Engineer: The target is a YfbU family protein from Acinetobacter: MSNLKNLTDTERLILANQYELLSKLAESEYETEYFLRVSKQLKDGHKWLYQQIFDSIGENLDDESANFVVNVLSLHRALLNSYEQLKVKNQLKKADVTFKGFDGNNEGELMYFAEALGDAGRFSEVIESGELNSHFPMTSKYQKMLTKWKELEQEYELSEDQILQIIGD

The starting minibinder is: SSPEEREFREKAINFFFLVIMHADSKEEREEADQIRLAVKAEDEGALRAAFEKYMRDVPLSEGDRSQIRSAYNDAREALRRAKAARQ

Modelled complex:
């Protein structure tokens, strides 16, 4: 049993009018009939039926997940900036500090949010120098890295030894 | 460390990561970094100058400007309290 979303009378009226407008812009008779049918379901108050309009709307990403992704990208910004400023790179390669992404199969909502951040102009240099899809779970690894970075007082300018402590084995 | 020092460190971290998050270009990130350096140096004059330059140069919505200014004021007040506690 799915939980039915409640709409106010005003929301139903606006959406019904919107679907009527969409029917006039539709590219096919199938789409026209669909939009008019949804408009009527909204006007008639057939809530069980018009729930279908939410099929294309994803759930909000929860705050904890969103903050986690932002913190992971913030950390990689500090790592990348610090790596580029090292005078001598004895034990580090750039690949060690690049953002590896999230598992598209099991962490997809995190991956898509990271992509959306880049599209919005946030963390572009981190995302562009790295990957969005790691193809294996990364959440546990990133949490360990964030914990270590917090122990280092979230310093933005990190030494080679501090970078090695954060990235671990 | 004192409660005032811990509060200053927390406010400074929050403020810096907020301003650098909105810096898209390398030049804008460098301006955000000047804010960090002024805070680290505890130089209130340099902090004000770096903050004003950042606010002029980085494109920001009105909501983002308000949030960033609030974080700036919090960090500045925390700095003053930390300095006072050392006297």
């Amino acid at each position: 049993m799915s939980n039915l979303k409640n709409l106010t009378d005003t929301e139903r009226l606006i959406l019904a009018n919107q679907y009527e407008l969409l029917s006039k812009l539709a590219e096919s008779e199938y789409e026209t009939e669909y939009f008019l049918r949804v408009s009527k379901q909204l006007k008639d108050g057939h809530k069980w039926l018009y729930q279908q309009i939410f099929d294309s709307i994803g759930e909000n990403l929860d705050d904890e997940s969103a903050n986690f992704v932002v913190n992971v990208l913030s950390l990689h910004r500090a790592l990348l900036n610090s790596y580029e400023q090292l005078k001598v790179k004895n034990q580090l390669k750039k690949a060690d500090v690049t953002f590896k992404g999230f598992d598209g199969n099991n962490e997809g909502e995190l991956m898509y949010f990271a992509e959306a951040l880049g599209d919005a102009g946030r963390f572009s240099e981190v995302i562009e120098s790295g990957e969005l899809n790691s193809h294996f779970p990364m959440t546990s690894k990133y949490q360990k890295m964030l914990t270590k970075w917090k122990e280092l007082e979230q310093e933005y300018e990190l030494s080679e030894d501090q970078i090695l402590q954060i990235i671990g084995d | 460390s004192s409660p005032e020092e811990r509060e200053f460190r927390e406010k400074a971290i929050n403020f810096f990561f907020l301003v650098i998050m909105h810096a898209d270009s390398k030049e804008e990130r460098e301006e955000a970094d000047q804010i960090r350096l002024a805070v680290k140096a505890e130089d209130e004059g340099a902090l004000r100058a770096a903050f004003e330059k950042y606010m002029r140069d980085v494109p920001l919505s009105e909501g983002d400007r308000s949030q960033i200014r609030s974080a700036y004021n919090d960090a500045r007040e925390a700095l003053r309290r930390a300095k006072a506690a050392r006297q």

Analyst: All structures and effects here are computed predictions for the interface, not measurements.

Engineer: Is the binder mutant R36L likely to gain or lose affinity?

Analyst: Likely to lose a great deal. In helix 2, R36 rests against target Y156 and forms a salt bridge with target E157. Leucine cannot pair with that charge, which may explain why no reliable complex emerges.

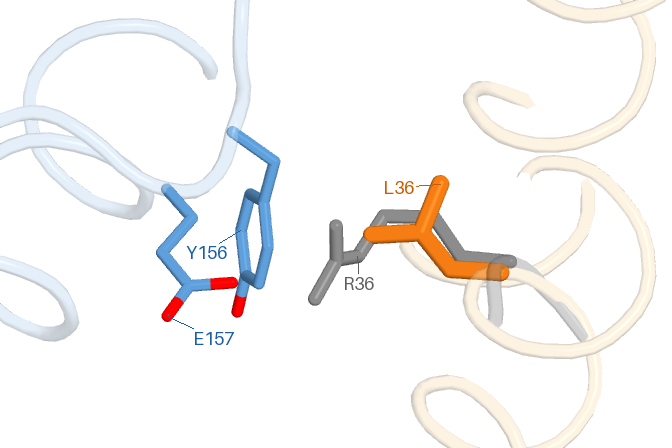
R36L overlaid on the earlier pose, with the old side chain gray, the new orange, and target Y156 and E157 blue. Dashes in these pictures mark polar contacts in a single prediction; only those that persist from model to model count as bonds in the text.

Engineer: How does M21Q, in helix 1, affect affinity?

Analyst: Predicted affinity increases, making this the incumbent. Methionine lies against target F123, whereas glutamine meets target V70 and makes backbone hydrogen bonds with target R77 and R122. Binder A23 also gains a backbone bond to that R77, while binder H22 and D24 lose bonds to target R122 and S124. The whole segment seems to resettle.

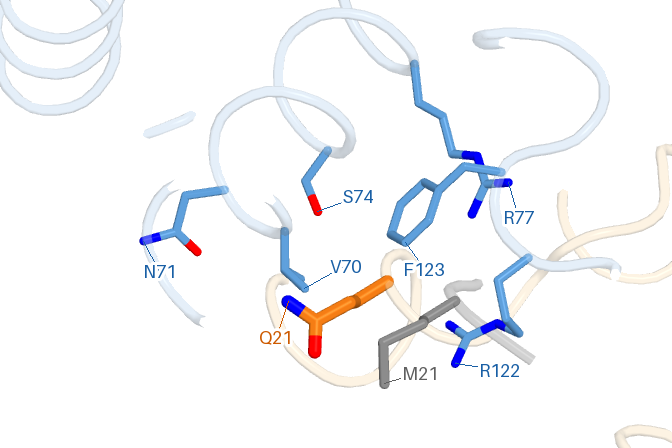
M21Q with target V70, R77, R122 and F123.

Engineer: Does I20K+R29V hurt or help binding?

Analyst: It is predicted to hurt badly, leaving the binder's placement uncertain. Binder I20 contacts target Y156, and binder R29 pairs with target E125. Losing that pair and putting lysine near target R77 could both contribute.

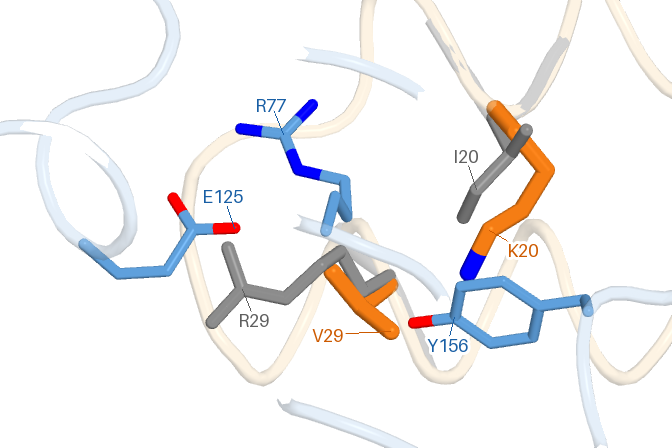
I20K+R29V overlaid on the earlier pose, with target R77, E125 and Y156.

Engineer: Should Q21E+R29N gain or lose affinity?

Analyst: It is expected to lose heavily, with no dependable binding mode. Glutamate might suit the nearby target arginines, but it brings charge beside hydrophobic target V70, and asparagine gives up the salt bridge to target E125. Their effects cannot be separated.

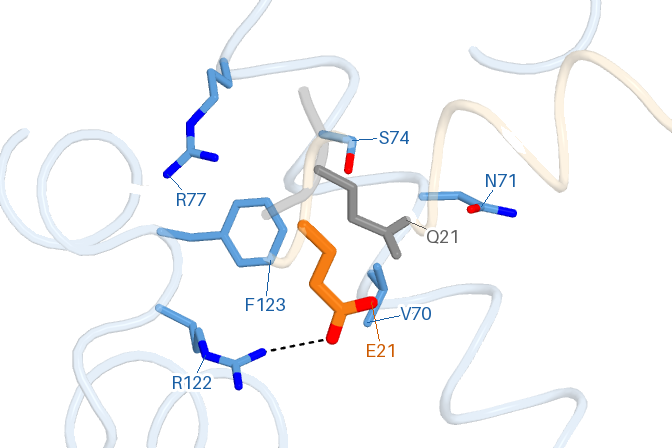
Q21E with target V70, R77 and R122.

Engineer: What does R36L do now that the binder carries Q21?

Analyst: Modelled affinity falls sharply, again without a convincing complex. Here R36's main contact is the salt bridge to target E157, suggesting that its charge matters.

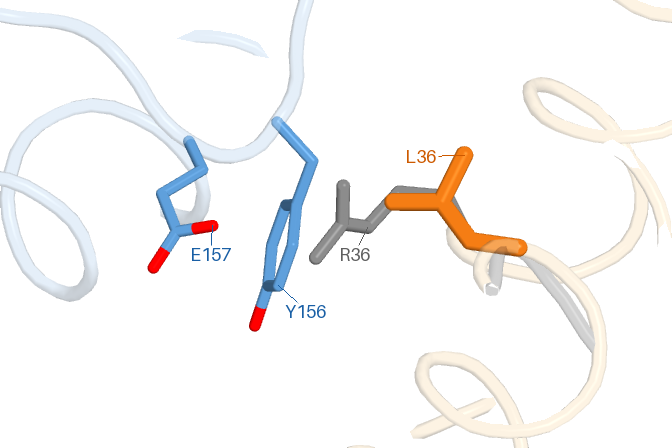
R36L overlaid on the earlier pose, with target Y156 and E157.

Engineer: Does D24W help or hurt?

Analyst: It hurts predicted binding severely, and no clear placement survives. D24, in the loop after helix 1, forms salt bridges with target R77 and R122 and a hydrogen bond to the backbone of target F123. Tryptophan is neutral and probably too bulky there.

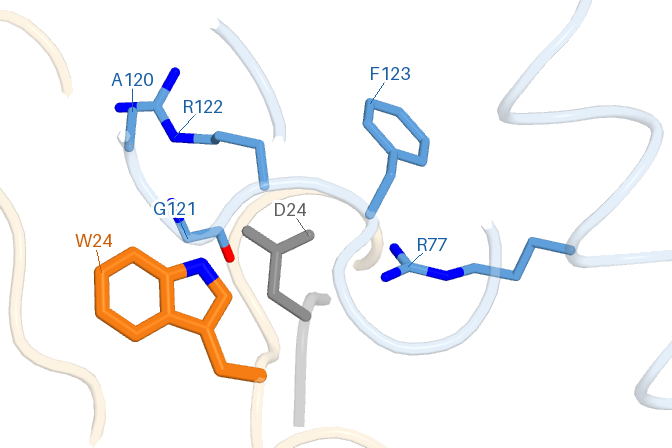
D24W with target R77, R122 and F123.

Engineer: Is I20N+D33R likely to gain or lose affinity?

Analyst: Likely to gain, and both substitutions join the incumbent. N20 keeps isoleucine's backbone bond to target R77 and contact with target Y156. Binder position 33 goes from grazing target Y156 to grazing target E157, and binder K40 gains a salt bridge to target E155. Binder F17 trades target Q154 for S74, while binder F16 leaves target Y156. A more positive helix 2 plausibly suits this acidic loop, though neither substitution is tested alone.

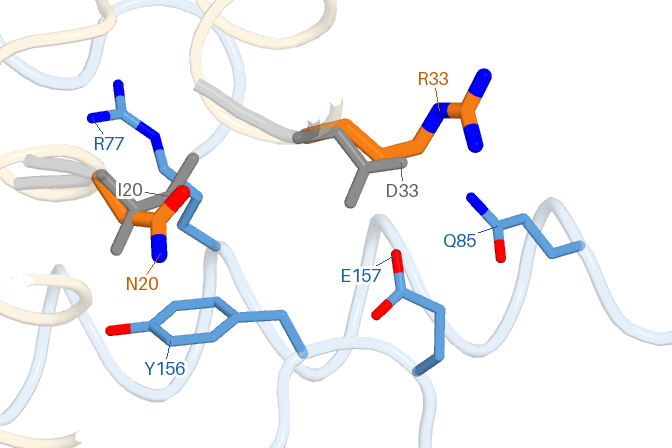
I20N+D33R with target R77, Y156 and E157.

Engineer: What is the effect of I13A+H22R?

Analyst: Computed affinity decreases. In helix 1, I13 nestles against target E153 and Q154, which alanine hardly reaches. Binder position 22 only brushes target R122 with either side chain, but arginine brings a like charge. Lost packing or repulsion could be responsible.

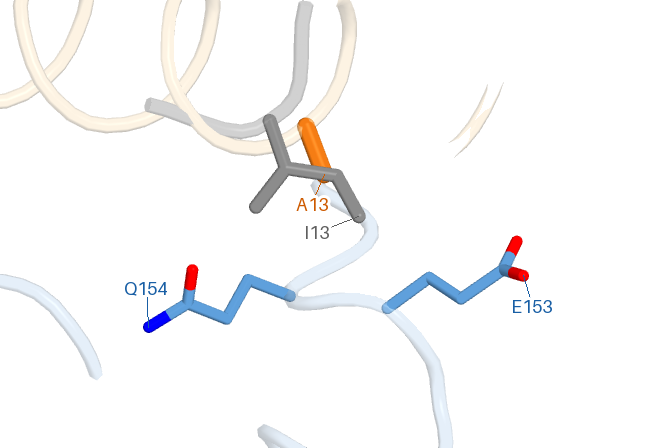
I13A with target E153 and Q154.

Engineer: Does F17Y+N20V hurt or help?

Analyst: It hurts in the prediction. Tyrosine keeps the ring's contacts with target S74 and W149, adding target Q154 and a hydrogen bond to target N71. Valine retains the contacts with target R77 and Y156. These local contacts don't explain the decline, but binder R36 loses its bridge to target E157, which might.

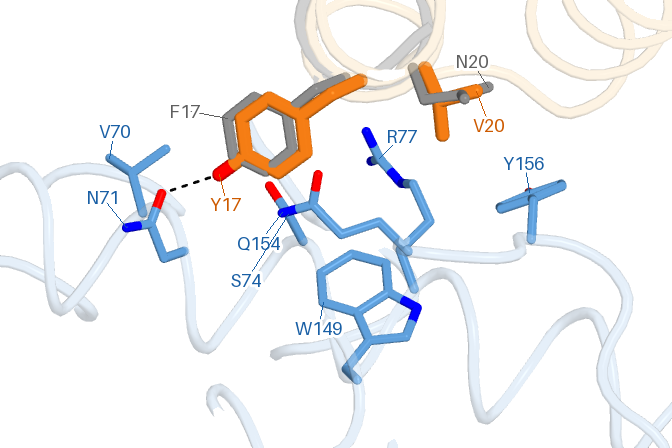
F17Y+N20V with target N71, S74, R77, W149 and Y156.

Engineer: Would D24N gain or lose affinity?

Analyst: It is likely to lose. Asparagine has a similar shape and keeps the bond to the target F123 backbone, but a hydrogen bond to target R77 replaces the salt bridges. Binder F17 also loses target W149, and binder Q21 its backbone bond to target R77. Shape without charge appears insufficient.

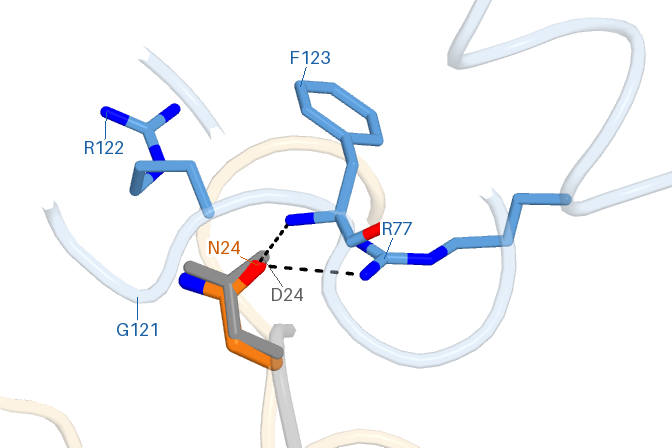
D24N with target R77, R122 and F123.

Engineer: How does affinity respond to D24K?

Analyst: Predicted affinity drops steeply, and the binder finds no settled position. Lysine puts a positive charge where aspartate pairs with target R77 and R122, presumably turning attraction into repulsion.

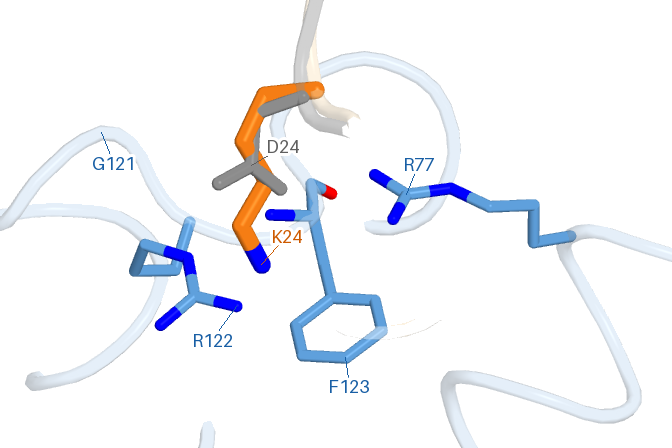
D24K overlaid on the earlier pose, with target R77 and R122.

Engineer: Does Q21M+V58A help or hurt?

Analyst: It helps predicted binding and becomes the incumbent. Methionine now holds the same contacts as glutamine, touching target V70 with backbone bonds to target R77 and R122, so this arrangement apparently doesn't require glutamine. Binder position 58, in a loop, has no consistent target contact before or after. The contacts leave the gain unexplained.

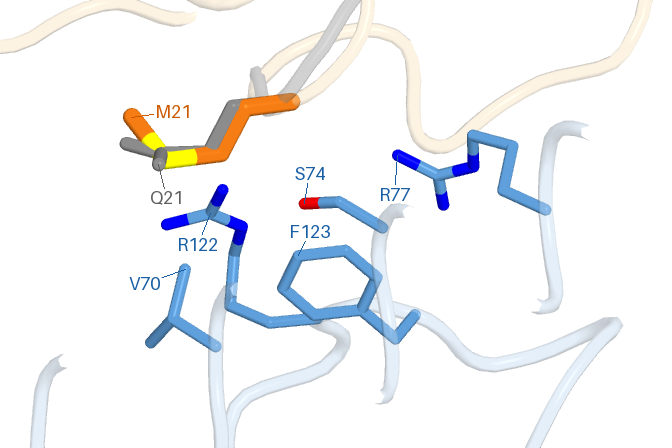
Q21M with target V70, R77 and R122.

Engineer: Is R9E likely to gain or lose affinity?

Analyst: Likely to lose. R9, in helix 1, lies along target E153 and forms a salt bridge with it. Glutamate instead sets two negative charges close together, which probably repel.

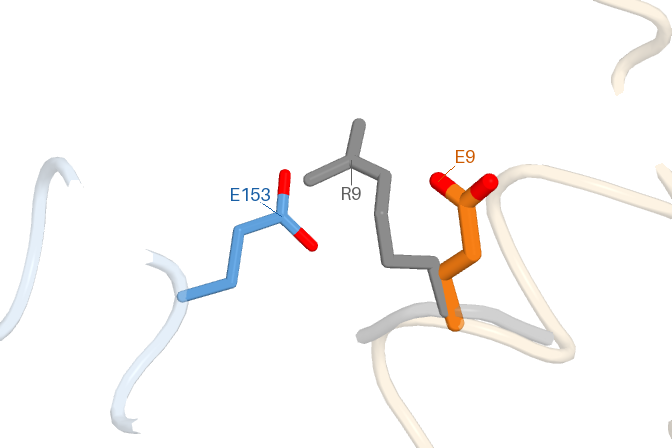
R9E with target E153.

Engineer: What does I13V+R36L do to affinity?

Analyst: Computed affinity decreases greatly, with no trustworthy complex. Valine shortens the side chain facing target E153 and Q154, and leucine removes the bridge to target E157. R36L alone is very damaging in earlier designs, so this says little about valine.

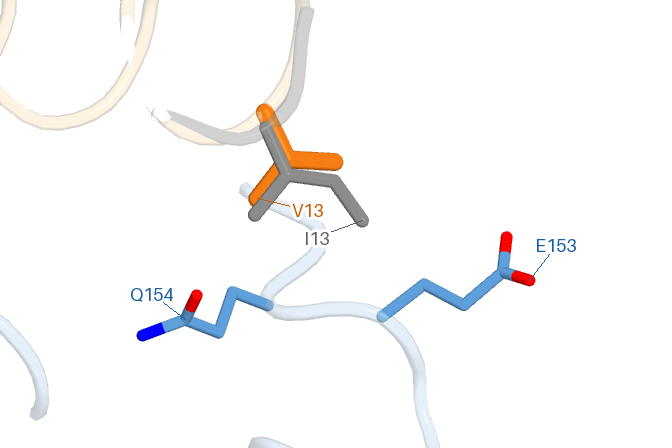
I13V overlaid on the earlier pose, with target E153 and Q154.

Engineer: Does N20W+M21W hurt or help?

Analyst: It is expected to hurt greatly, and the binding mode becomes unclear. Both binder positions sit close enough for backbone bonds to target R77, with N20 against target Y156 and M21 against target V70. Two large rings may prevent that close approach.

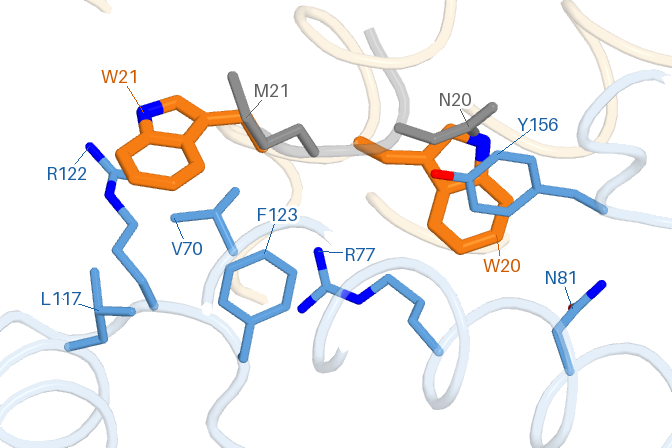
N20W+M21W with target V70, R77, R122 and Y156.

Engineer: Should I13L+D24Q gain or lose affinity?

Analyst: A large loss is predicted. Leucine only skims target E153 and leaves target Q154. Glutamine touches target G121 and R122 but lacks aspartate's salt bridges and its bond to target F123. Binder M21 also loses its backbone bond to target R77. Other substitutions at binder position 24 point to glutamine, though leucine may contribute.

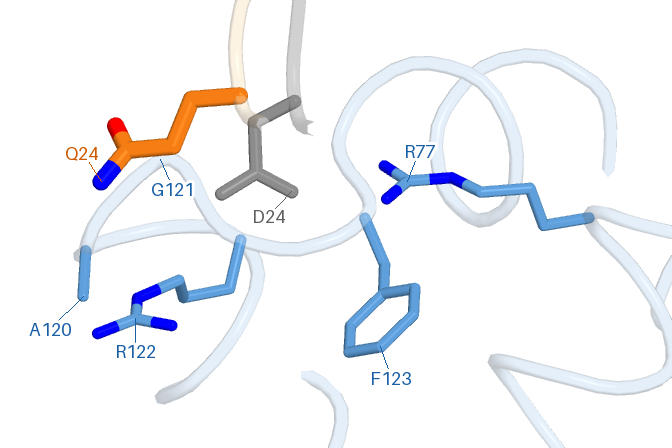
D24Q with target R77, G121, R122 and F123.

Engineer: How does F17L affect affinity?

Analyst: Modelled affinity decreases. Leucine keeps target W149 but exchanges target S74 for Q154, and a new bridge from binder K40 to target E157 does not compensate. A flat ring probably spans this patch better.

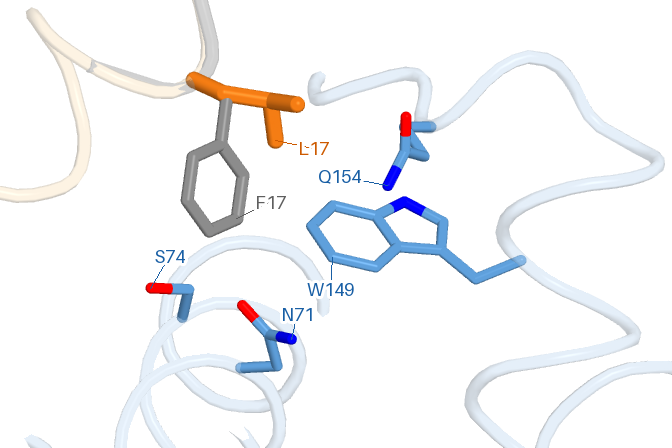
F17L with target S74, W149 and Q154.

Engineer: Which design ranks best overall?

Analyst: The one carrying I20N+D33R+V58A, with methionine restored at position 21. It is predicted to bind far better than the start: SSPEEREFREKAINFFFLVNMHADSKEEREEARQIRLAVKAEDEGALRAAFEKYMRDAPLSEGDRSQIRSAYNDAREALRRAKAARQ

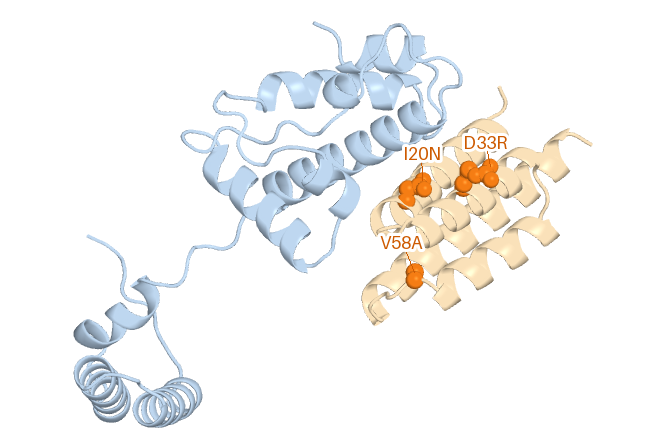
The final complex, with the target pale blue, the binder pale orange, and I20N, D33R and V58A as orange spheres.

Engineer: What does this target want from a binder?

Analyst: The predictions favor matching charges in two regions. Target R77 and R122 call for aspartate at binder position 24, supported by backbone bonds from binder positions 20, 21 and 23. The target's acidic loop calls for positive partners: binder R36 for E157 especially, R9 for E153, and possibly K40 for E155. Binder R29 pairs with target E125, though its role is never isolated.

For packing, they favor binder F17 against target S74 and W149, and probably binder I13 against target E153 and Q154. Asparagine is compatible with binder position 20, and methionine or glutamine with 21. They disfavor neutralizing or reversing the charge of binder D24, putting leucine at 36 or glutamate at 9, and crowding 20 and 21 with tryptophans.